# Reshaping a nanobody surface against a HicB-family antitoxin

The target is a type II toxin-antitoxin system HicB family antitoxin from the Terrabacteria group, and the binder is a nanobody. Residues are numbered sequentially along each chain shown, not by an antibody numbering scheme.

Target sequence: MKDYHINVFWSDEDRCYIADIPDLKHCSARGETAESAVREVTVAKNLWIEAAREVGKPVPRPRYKPLIYQLGR

Starting binder sequence: QVQLQESGGGLVQAGGSLRLSCTVSGRISEKPLMGWFRQAAGKGREFVAAMVWSYGMTYHTDSVKGRFTISKDSAKNTMYLQMNSLKPEDTAVYYCAHTVIRKDRSPEQKFTNWGQGTQVTVSS

Computed backbone of the complex, before any changes:
């Protein structure tokens, strides 16, 4: 089974780490550490998918690839 | 365990705007999914928009995307539906609804708590 890409970065504006899942619109979470941001976004991911099913919206497949993979190098 | 009350419905001309409110009384359980549905006369109930309260993730049916915005005010325990560029086709009774999302439940879980509804009428 493919899995979703997770971006993790420090946000100067929010003064915290942000974890974001590009394939799942608005699926993000905050953390004081990169690890905690990933844990929180994993909870958000599961909720995103279950909520989509409850309201009859399709769940996007994991398709996002970072630009560096797209360059073929 | 959760009580829902809609307000803000009314009569409005096409192209106009309304904001619906859903006041939530009682304790919002962990990881609630809140939603707006509508039912036009003689038709079935239709999904409009939803949000995962704790994380703010939102969903909109295609016909309202870009025109309707779901939001919340956590301090007031209130969910909103901002409806812009209203069309006669948006005429319906609008309901707010609630369910609890659990990791170990069937994905066919349905909304379990409903408000009484508020009428929105859009004249041409």
């Amino acid at each position: 089974m493919k899995d979703y890409h997770i971006n993790v970065f420090w946000s100067d504006e929010d003064r915290c780490y942000i974890a974001d899942i590009p394939d799942l619109k608005h699926c993000s979470a905050r953390g004081e550490t990169a690890e905690s941001a990933v844990r929180e976004v994993t909870v958000a991911k599961n909720l995103w998918i279950e909520a989509a099913r409850e309201v009859g919206k399709p769940v996007p497949r994991p398709r996002y690839k970072p630009l560096i993979y797209q360059l073929g190098r | 365990q959760v009580q829902l009350q809609e307000s803000g419905g009314g009569l409005v001309q096409a192209g106009g705007s309304l904001r619906l409110s859903c006041t939530v009384s009682g304790r919002i359980s962990e990881k609630p999914l809140m939603g707006w549905f509508r039912q036009a006369a003689g038709k079935g109930r239709e999904f409009v928009a939803a949000m995962v309260w704790s994380y703010g993730m939102t969903y909109h049916t295609d016909s309202v995307k870009g025109r309707f915005t779901i939001s919340k005010d956590s301090a007031k325990n209130t969910m909103y539906l901002q409806m812009n560029s209203l069309k006669p086709e948006d005429t319906a009774v609008y309901y707010c609804a609630h369910t609890v999302i659990r990791k170990d439940r069937s994905p066919e879980q349905k909304f379990t708590n409903w408000g009484q509804g508020t009428q929105v009428t859009v004249s041409s």

Every structure and every binding outcome described here is a computational inference, not an experimental observation.

## Ile101 to Leu

Carrying Ile101 to Leu, the binder is predicted to be improved in binding relative to the starting design, and it becomes the incumbent. Residue 101 lies in CDR3, the third of the nanobody's binding loops. Ile101 packs against the target's Leu47, Glu50 and Ala51; Leu101 keeps Leu47 and Ala51 but loses Glu50. In CDR2, the binder's Val52 also loses its packing on Leu47. The two side chains are equally greasy and differ only in branching, so a better fit is possible, but the contacts themselves do not explain the gain.

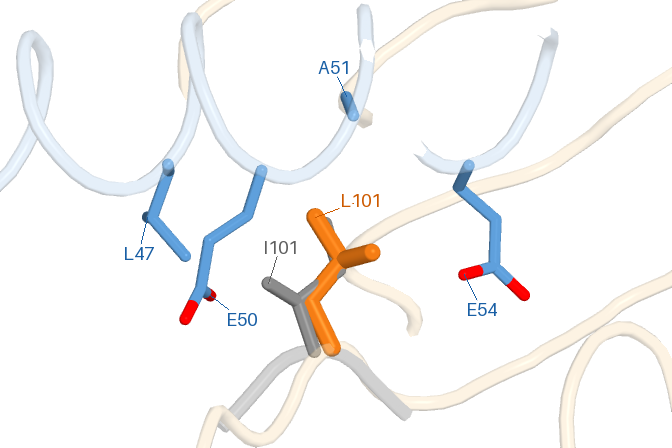
Ile101 to Leu beside the target's Leu47, Glu50, Ala51 and Glu54, with the old side chain in gray, the new one in orange and target residues in blue. Here and below, any dashes link polar atoms that lie close in one sampled model; only those that persist from model to model count as bonds in the text.

## Thr99 to Ile

Once Thr99 to Ile is introduced, the predicted interaction between this binder and the target persists essentially unaltered, so the incumbent stays. Thr99, in CDR3, makes no lasting contact with the target, whereas Ile99 packs against the target's Glu54. Elsewhere, the binder's Val52 regains Leu47 while its Leu101 loses that same residue. These shifts may simply offset one another, leaving a new hydrophobic contact with no net benefit.

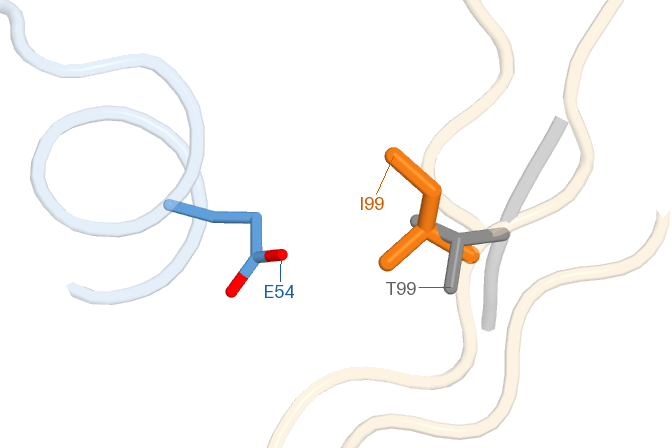
Thr99 to Ile beside the target's Glu54.

## Tyr59 to Ile

With Tyr59 to Ile, the binder is expected to bind less tightly, and the incumbent is kept. Tyr59 sits in CDR2 and is heavily engaged: its side chain hydrogen-bonds to the backbone of the target's Trp48 and packs on Trp48, Ala51, Ala52, Val55 and Lys57. The variant's modelled pose is too uncertain to show what Ile59 touches. A likely reason for the loss is that isoleucine has neither an aromatic ring nor a hydroxyl, so it cannot replace that hydrogen bond.

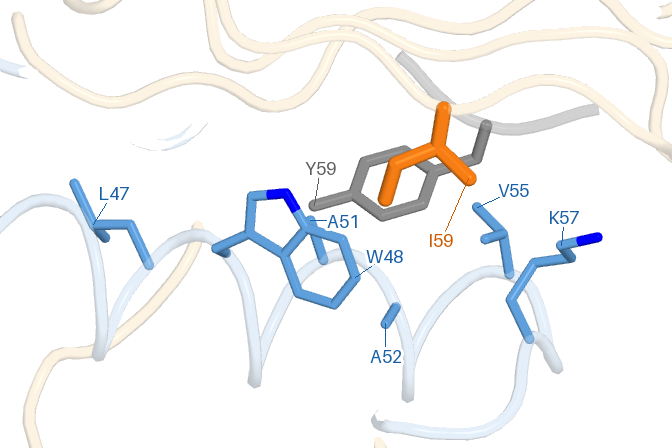
Tyr59 to Ile beside the target's Leu47, Trp48, Ala51, Ala52, Val55 and Lys57.

## Val52 to Phe

Carrying Val52 to Phe, the binder is predicted to be greatly impaired in binding relative to the incumbent, which remains in place. Val52, in CDR2, makes only marginal contact with the target's Leu47 and Ala51. Phenylalanine is also hydrophobic, so polarity is not the obvious problem. It is much larger, however, and the added bulk may be hard to accommodate here. The model gives no reliable placement for Phe52, so this remains an inference from size.

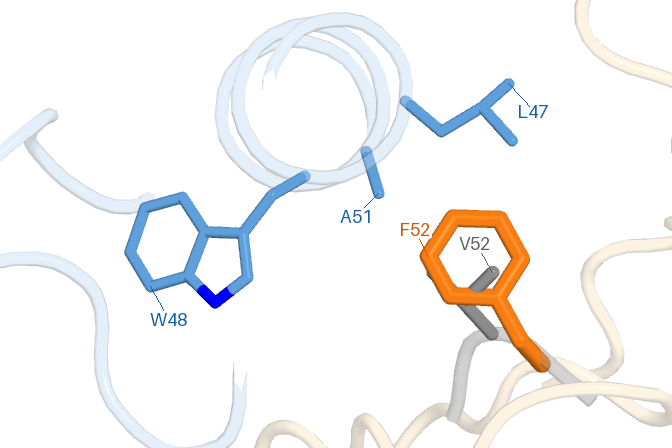
Val52 to Phe beside the target's Leu47, Trp48 and Ala51.

## Tyr55 to Phe, Thr58 to Pro and Leu101 to Ile

Once Tyr55 to Phe, Thr58 to Pro and Leu101 to Ile are introduced together, the interaction between this binder and the target is predicted to weaken sharply. The incumbent stands. Tyr55, in CDR2, hydrogen-bonds to the target's Glu40 and packs on Val43, Ala44 and Leu47. Thr58, also in CDR2, has no lasting contact, and Leu101 packs on Leu47 and Ala51. The new side chains cannot be placed with confidence.

Phenylalanine lacks the hydroxyl needed for the Glu40 hydrogen bond, which may contribute. Reverting residue 101 alone would merely restore the starting design, but the shares of the other two mutations cannot be separated.

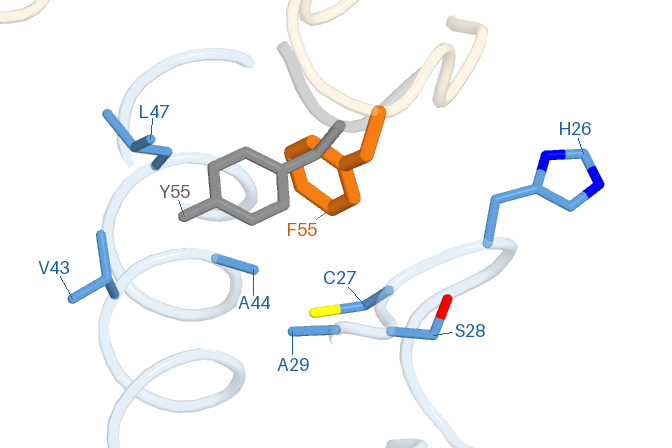
Tyr55 to Phe, laid onto the earlier design's pose, beside the target's His26, Cys27, Ser28, Ala29, Val43, Ala44 and Leu47.

## Leu33 to Asp

With Leu33 to Asp, the binder is expected to bind much less tightly, and the incumbent is retained. Leu33 belongs to CDR1 and packs on the target's Ala51 and Glu54. Aspartate replaces a greasy side chain with a negatively charged one, close to a glutamate of the same charge. Repulsion and the loss of hydrophobic packing are both plausible causes, although the variant has no dependable modelled pose in which to check them.

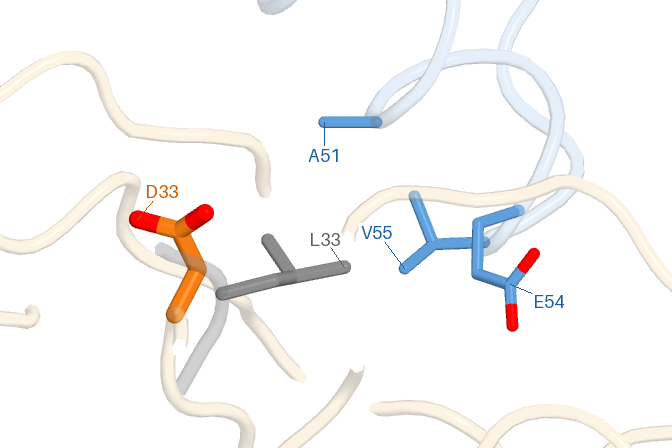
Leu33 to Asp, laid onto the earlier design's pose, beside the target's Ala51, Glu54 and Val55.

## Leu33 to His

Carrying Leu33 to His, the binder is predicted to be greatly impaired in binding relative to the incumbent, which is unchanged. The mutation affects the same CDR1 position, where leucine packs on the target's Ala51 and Glu54. Histidine does not bring aspartate's negative charge, yet the predicted loss is again large. Its polar ring is probably a poor substitute for leucine beside Ala51. Its actual contacts remain unknown, because the pose is unreliable.

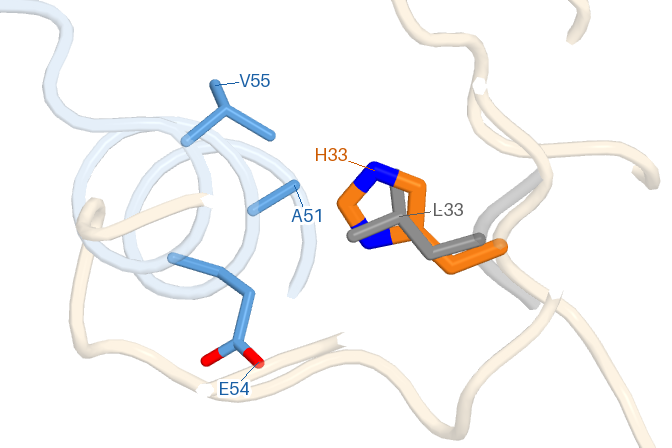
Leu33 to His, laid onto the earlier design's pose, beside the target's Ala51, Glu54 and Val55.

## Leu33 to Phe, Thr99 to Ile and Lys103 to Arg

Once Leu33 to Phe, Thr99 to Ile and Lys103 to Arg are introduced together, the predicted interaction between this binder and the target weakens, and the incumbent stays. Leu33 packs on the target's Ala51 and Glu54, while Thr99 and Lys103, both in CDR3, have no lasting contact. The model does not settle where the replacements lie.

On this same background, Thr99 to Ile alone is predicted to be neutral. Suspicion therefore falls on the larger Phe33, but Lys103 to Arg, or an interplay among the mutations, cannot be excluded.

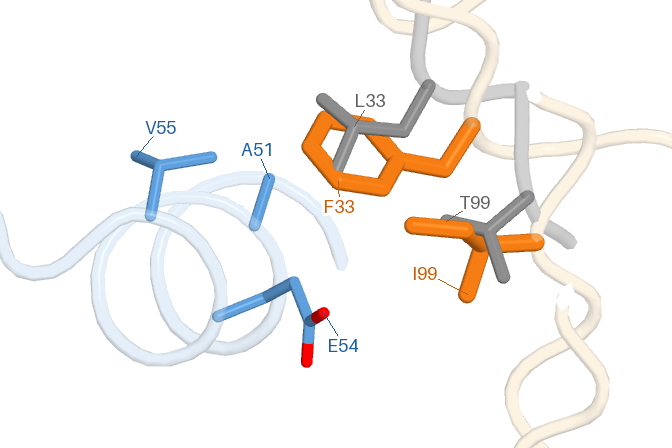
Leu33 to Phe and Thr99 to Ile beside the target's Ala51, Glu54 and Val55.

## Lys31 to Arg, Ser54 to Lys and Glu108 to Gly

With Lys31 to Arg, Ser54 to Lys and Glu108 to Gly, the binder is expected to bind more tightly, and this variant becomes the incumbent. The three residues lie in CDR1, CDR2 and CDR3 respectively, and none has a lasting target contact beforehand. Afterwards, Arg31 packs on the target's Leu47, Lys54 comes marginally close to Glu40, and Gly108 lies at the edge of Glu54. The binder's Val52 also regains its packing on Leu47.

The charge changes suit an acidic surface: a positive side chain arrives near Glu40, and a negative one is removed near Glu54. That is a reasonable inference for the set, but no single mutation can claim the gain.

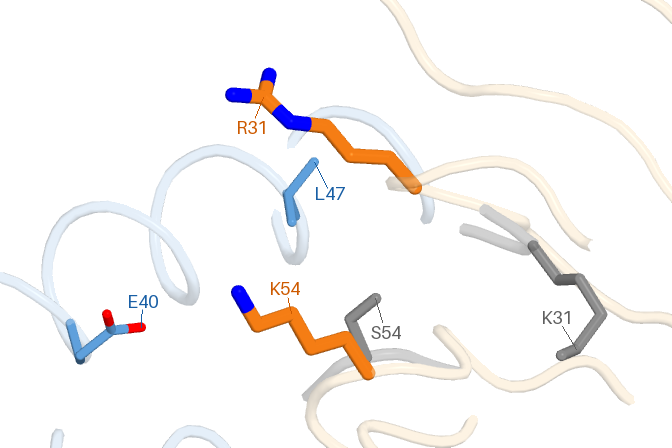
Lys31 to Arg and Ser54 to Lys, with the old binder laid onto the new pose, beside the target's Glu40 and Leu47.

## Gly56 to Asp, Thr58 to Val and Phe111 to Met

Carrying Gly56 to Asp, Thr58 to Val and Phe111 to Met, the binder is predicted to be impaired in binding relative to the incumbent, which holds its place. In CDR2, residue 56 lacks a lasting contact before and after, and residue 58 stays at the margin of the target's His26. The visible change is in CDR3: Phe111 packs on Val55, whereas Met111 only grazes Glu54. Losing that hydrophobic contact may matter, but the combination does not isolate it.

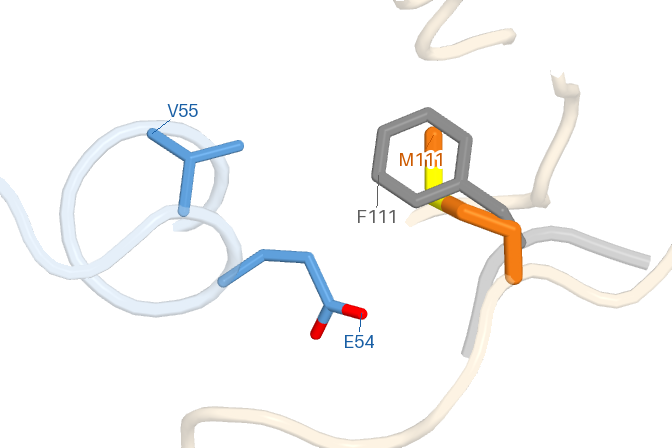
Phe111 to Met beside the target's Glu54 and Val55.

## Thr99 to Ile, on the current incumbent

Once Thr99 to Ile is introduced here, the predicted interaction between this binder and the target strengthens, and the variant becomes the incumbent. As on the earlier background, Ile99 gains packing on the target's Glu54, where Thr99 has no lasting contact. The binder's Lys110 loses a backbone hydrogen bond to Glu54, and its Phe111 loses Val55.

The contacts alone do not account for a net gain. The same mutation was predicted to be neutral before residues 31, 54 and 108 changed, so its value appears to depend on its surroundings.

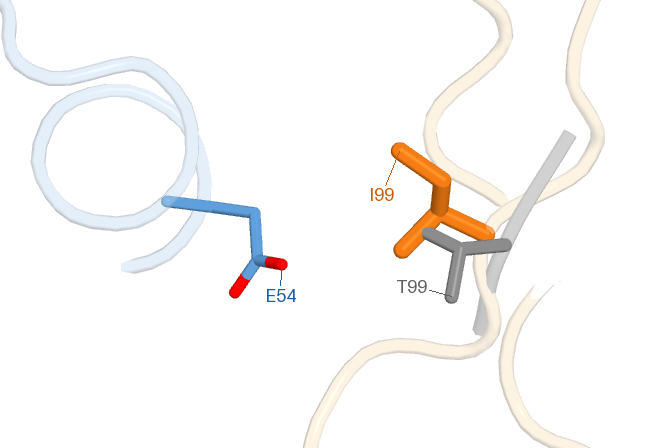
Thr99 to Ile beside the target's Glu54.

## Val52 to Ile

With Val52 to Ile, the binder is expected to bind less tightly, and the incumbent stays. Val52 packs on the target's Leu47; Ile52 keeps that contact and adds Ala51. Meanwhile, the binder's Met57, also in CDR2, gives up Leu47 and packs on His26 instead. Isoleucine is only slightly larger than valine and just as hydrophobic, so the extra size may disturb its neighbors more than the added contact helps.

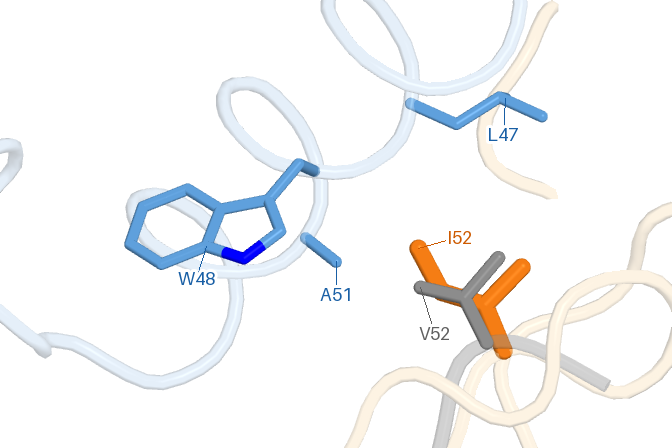
Val52 to Ile beside the target's Leu47, Trp48 and Ala51.

## Tyr59 to Ile, Leu101 to Phe and Arg105 to Ser

Carrying Tyr59 to Ile, Leu101 to Phe and Arg105 to Ser, the binder is predicted to be greatly impaired in binding relative to the incumbent, which remains. Ile59 still packs on the target's Ala51, Ala52, Val55 and Lys57, but it loses Trp48, including the hydrogen bond to that residue's backbone. Phe101 keeps Glu50 and loses Leu47, while Ser105 drops Arg105's marginal contact with Glu54.

The binder's Lys110 gains a salt bridge with Glu54, evidently without rescuing the variant. Losing Tyr59's polar and aromatic contacts is a plausible contributor, though the three effects are not separated.

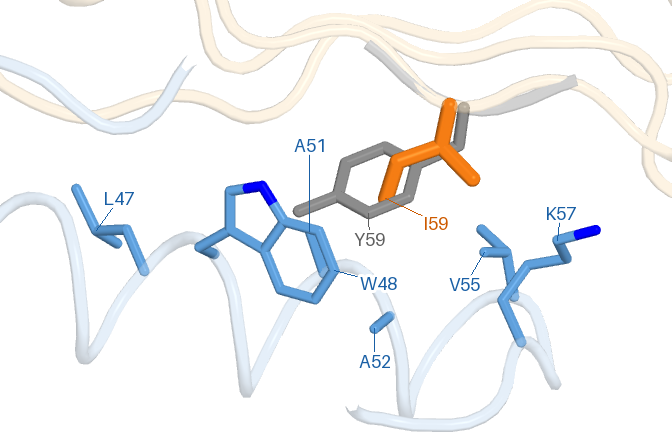
Tyr59 to Ile beside the target's Leu47, Trp48, Ala51, Ala52, Val55 and Lys57.

## Arg105 to Met

Once Arg105 to Met is introduced, the predicted interaction between this binder and the target weakens, and the incumbent is kept. Arg105, in CDR3, makes only marginal contact with the target's Glu54, and Met105 makes none that lasts. The binder's Lys110 packs on Glu54 and forms a salt bridge with it. Removing a positive charge near an acidic residue may explain the loss, but the new salt bridge complicates that reading.

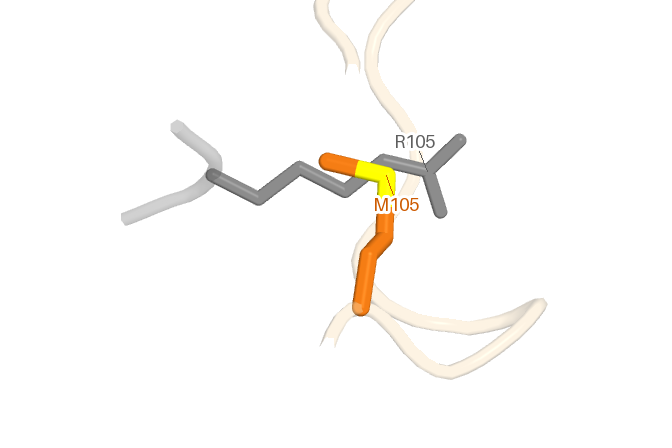
Arg105 to Met, with the old binder laid onto the new pose and no target residue close enough to be drawn.

## Tyr59 to Arg

With Tyr59 to Arg, the binder is expected to bind much less tightly, so the incumbent stands. Tyr59 combines packing on the target's Trp48, Ala51, Ala52, Val55 and Lys57 with a side-chain hydrogen bond to the backbone of Trp48. Arginine is long and can form hydrogen bonds, but it brings a positive charge near Lys57, which is positive too. Repulsion is a plausible reason for the loss; the uncertain pose cannot confirm it.

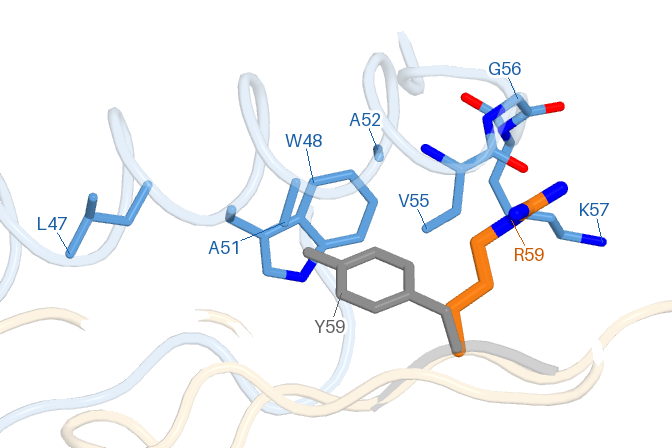
Tyr59 to Arg, laid onto the earlier design's pose, beside the target's Leu47, Trp48, Ala51, Ala52, Val55, Gly56 and Lys57.

## Leu33 to Trp

Carrying Leu33 to Trp, the binder is predicted to be greatly impaired in binding relative to the incumbent, which is unchanged. Leu33 packs on the target's Ala51 and Glu54 from CDR1. Tryptophan offers a broad, largely hydrophobic surface, but it is far bulkier than leucine. The likeliest explanation is that this part of the interface has little room for it, although Trp33 has no trustworthy modelled position.

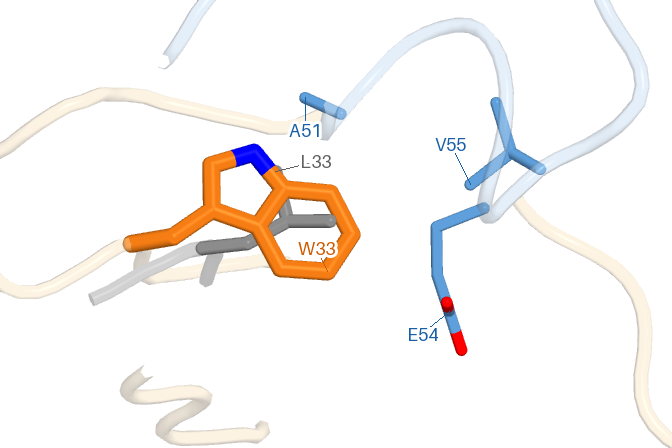
Leu33 to Trp beside the target's Ala51, Glu54 and Val55.

## Leu33 to Val

Once Leu33 to Val is introduced, the predicted interaction between this binder and the target weakens, and the incumbent stays. Val33 still packs on the target's Ala51 but no longer reaches Glu54. The binder's Tyr59 also loses Val55, and its Leu101 loses Leu47. Valine retains the hydrophobic character but is smaller than leucine, so reduced packing is a sensible inference.

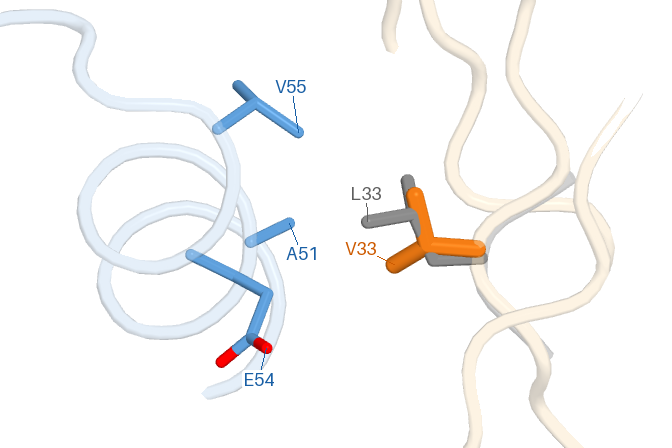
Leu33 to Val beside the target's Ala51, Glu54 and Val55.

## Val52 to Ala

With Val52 to Ala, the binder is expected to bind much less tightly, and the incumbent is retained. Ala52 still packs on the target's Leu47, but the surroundings shift. The binder's Arg31 loses Leu47, Leu33 loses Glu54 and Tyr59 loses Lys57. In return, Leu101 and Lys110 pack on Glu54, and Lys110 forms a salt bridge with it. Alanine's smaller side chain probably fills this spot less well, and the gains around Glu54 do not compensate.

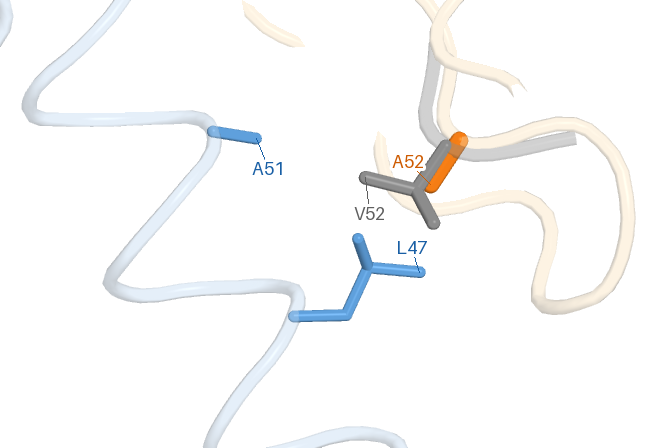
Val52 to Ala beside the target's Leu47 and Ala51.

## Met34 to Leu, Met57 to Ile and Asp104 to Gly

Carrying Met34 to Leu, Met57 to Ile and Asp104 to Gly, the binder is predicted to be essentially unchanged in binding relative to the incumbent, which stays. Residue 34 in CDR1 and residue 104 in CDR3 have no lasting target contact in either version. In CDR2, Met57 packs on the target's Cys27, Ala44, Leu47 and Trp48, while Ile57 keeps only Ala44 and Trp48. The binder's Leu101 gains packing on Glu54, and Lys110 gains a salt bridge there. Gains and losses may balance, but the separate effects are unknown.

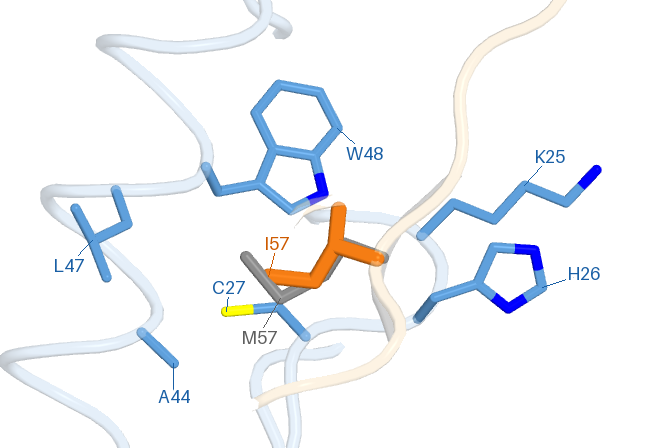
Met57 to Ile beside the target's Lys25, His26, Cys27, Ala44, Leu47 and Trp48.

## The final design

The overall best is the incumbent established by the second Thr99 to Ile variant. It carries Lys31 to Arg, Ser54 to Lys, Thr99 to Ile, Ile101 to Leu and Glu108 to Gly, and is predicted to bind far better than the starting design. Confidence in its modelled interface is moderate.

Final binder sequence: QVQLQESGGGLVQAGGSLRLSCTVSGRISERPLMGWFRQAAGKGREFVAAMVWKYGMTYHTDSVKGRFTISKDSAKNTMYLQMNSLKPEDTAVYYCAHIVLRKDRSPGQKFTNWGQGTQVTVSS

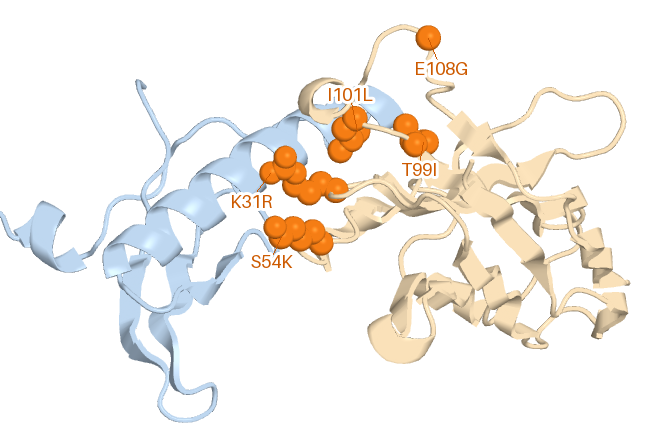
The whole final complex, with the target in pale blue, the binder in pale orange and the side chains that differ from the start as orange spheres.

## What this target wants from a binder

The predictions favor a snug hydrophobic surface against the target's Leu47, Ala51 and Val55, edged by polar and charged contacts. Position 33 favors leucine: the smaller valine, the charged aspartate, the polar histidine and the bulky tryptophan are all predicted to be worse, and phenylalanine fares badly in combination. Position 52 favors valine, with alanine, isoleucine and phenylalanine all predicted to weaken binding. At both sites, hydrophobicity is not enough; size matters too.

Tyr59 is best kept, since it pairs broad packing with a hydrogen bond to the backbone of Trp48, and neither isoleucine nor arginine replaces it. Tyr55 probably deserves similar care for its hydrogen bond to Glu40, though its only test came in a combination. At position 101, leucine is favored over isoleucine; phenylalanine was tried only alongside other mutations.

Around the acidic residues Glu40 and Glu54, the predictions lean toward positive charge and away from negative charge. Arg105 is worth keeping, and the set of Arg31, Lys54 and Gly108 is favorable as a group. Yet a salt bridge from Lys110 to Glu54 never accompanies a predicted improvement, so one added charge contact should not be traded for good packing. Ile99 helps only on the later background, a reminder to retest neutral mutations after their surroundings change.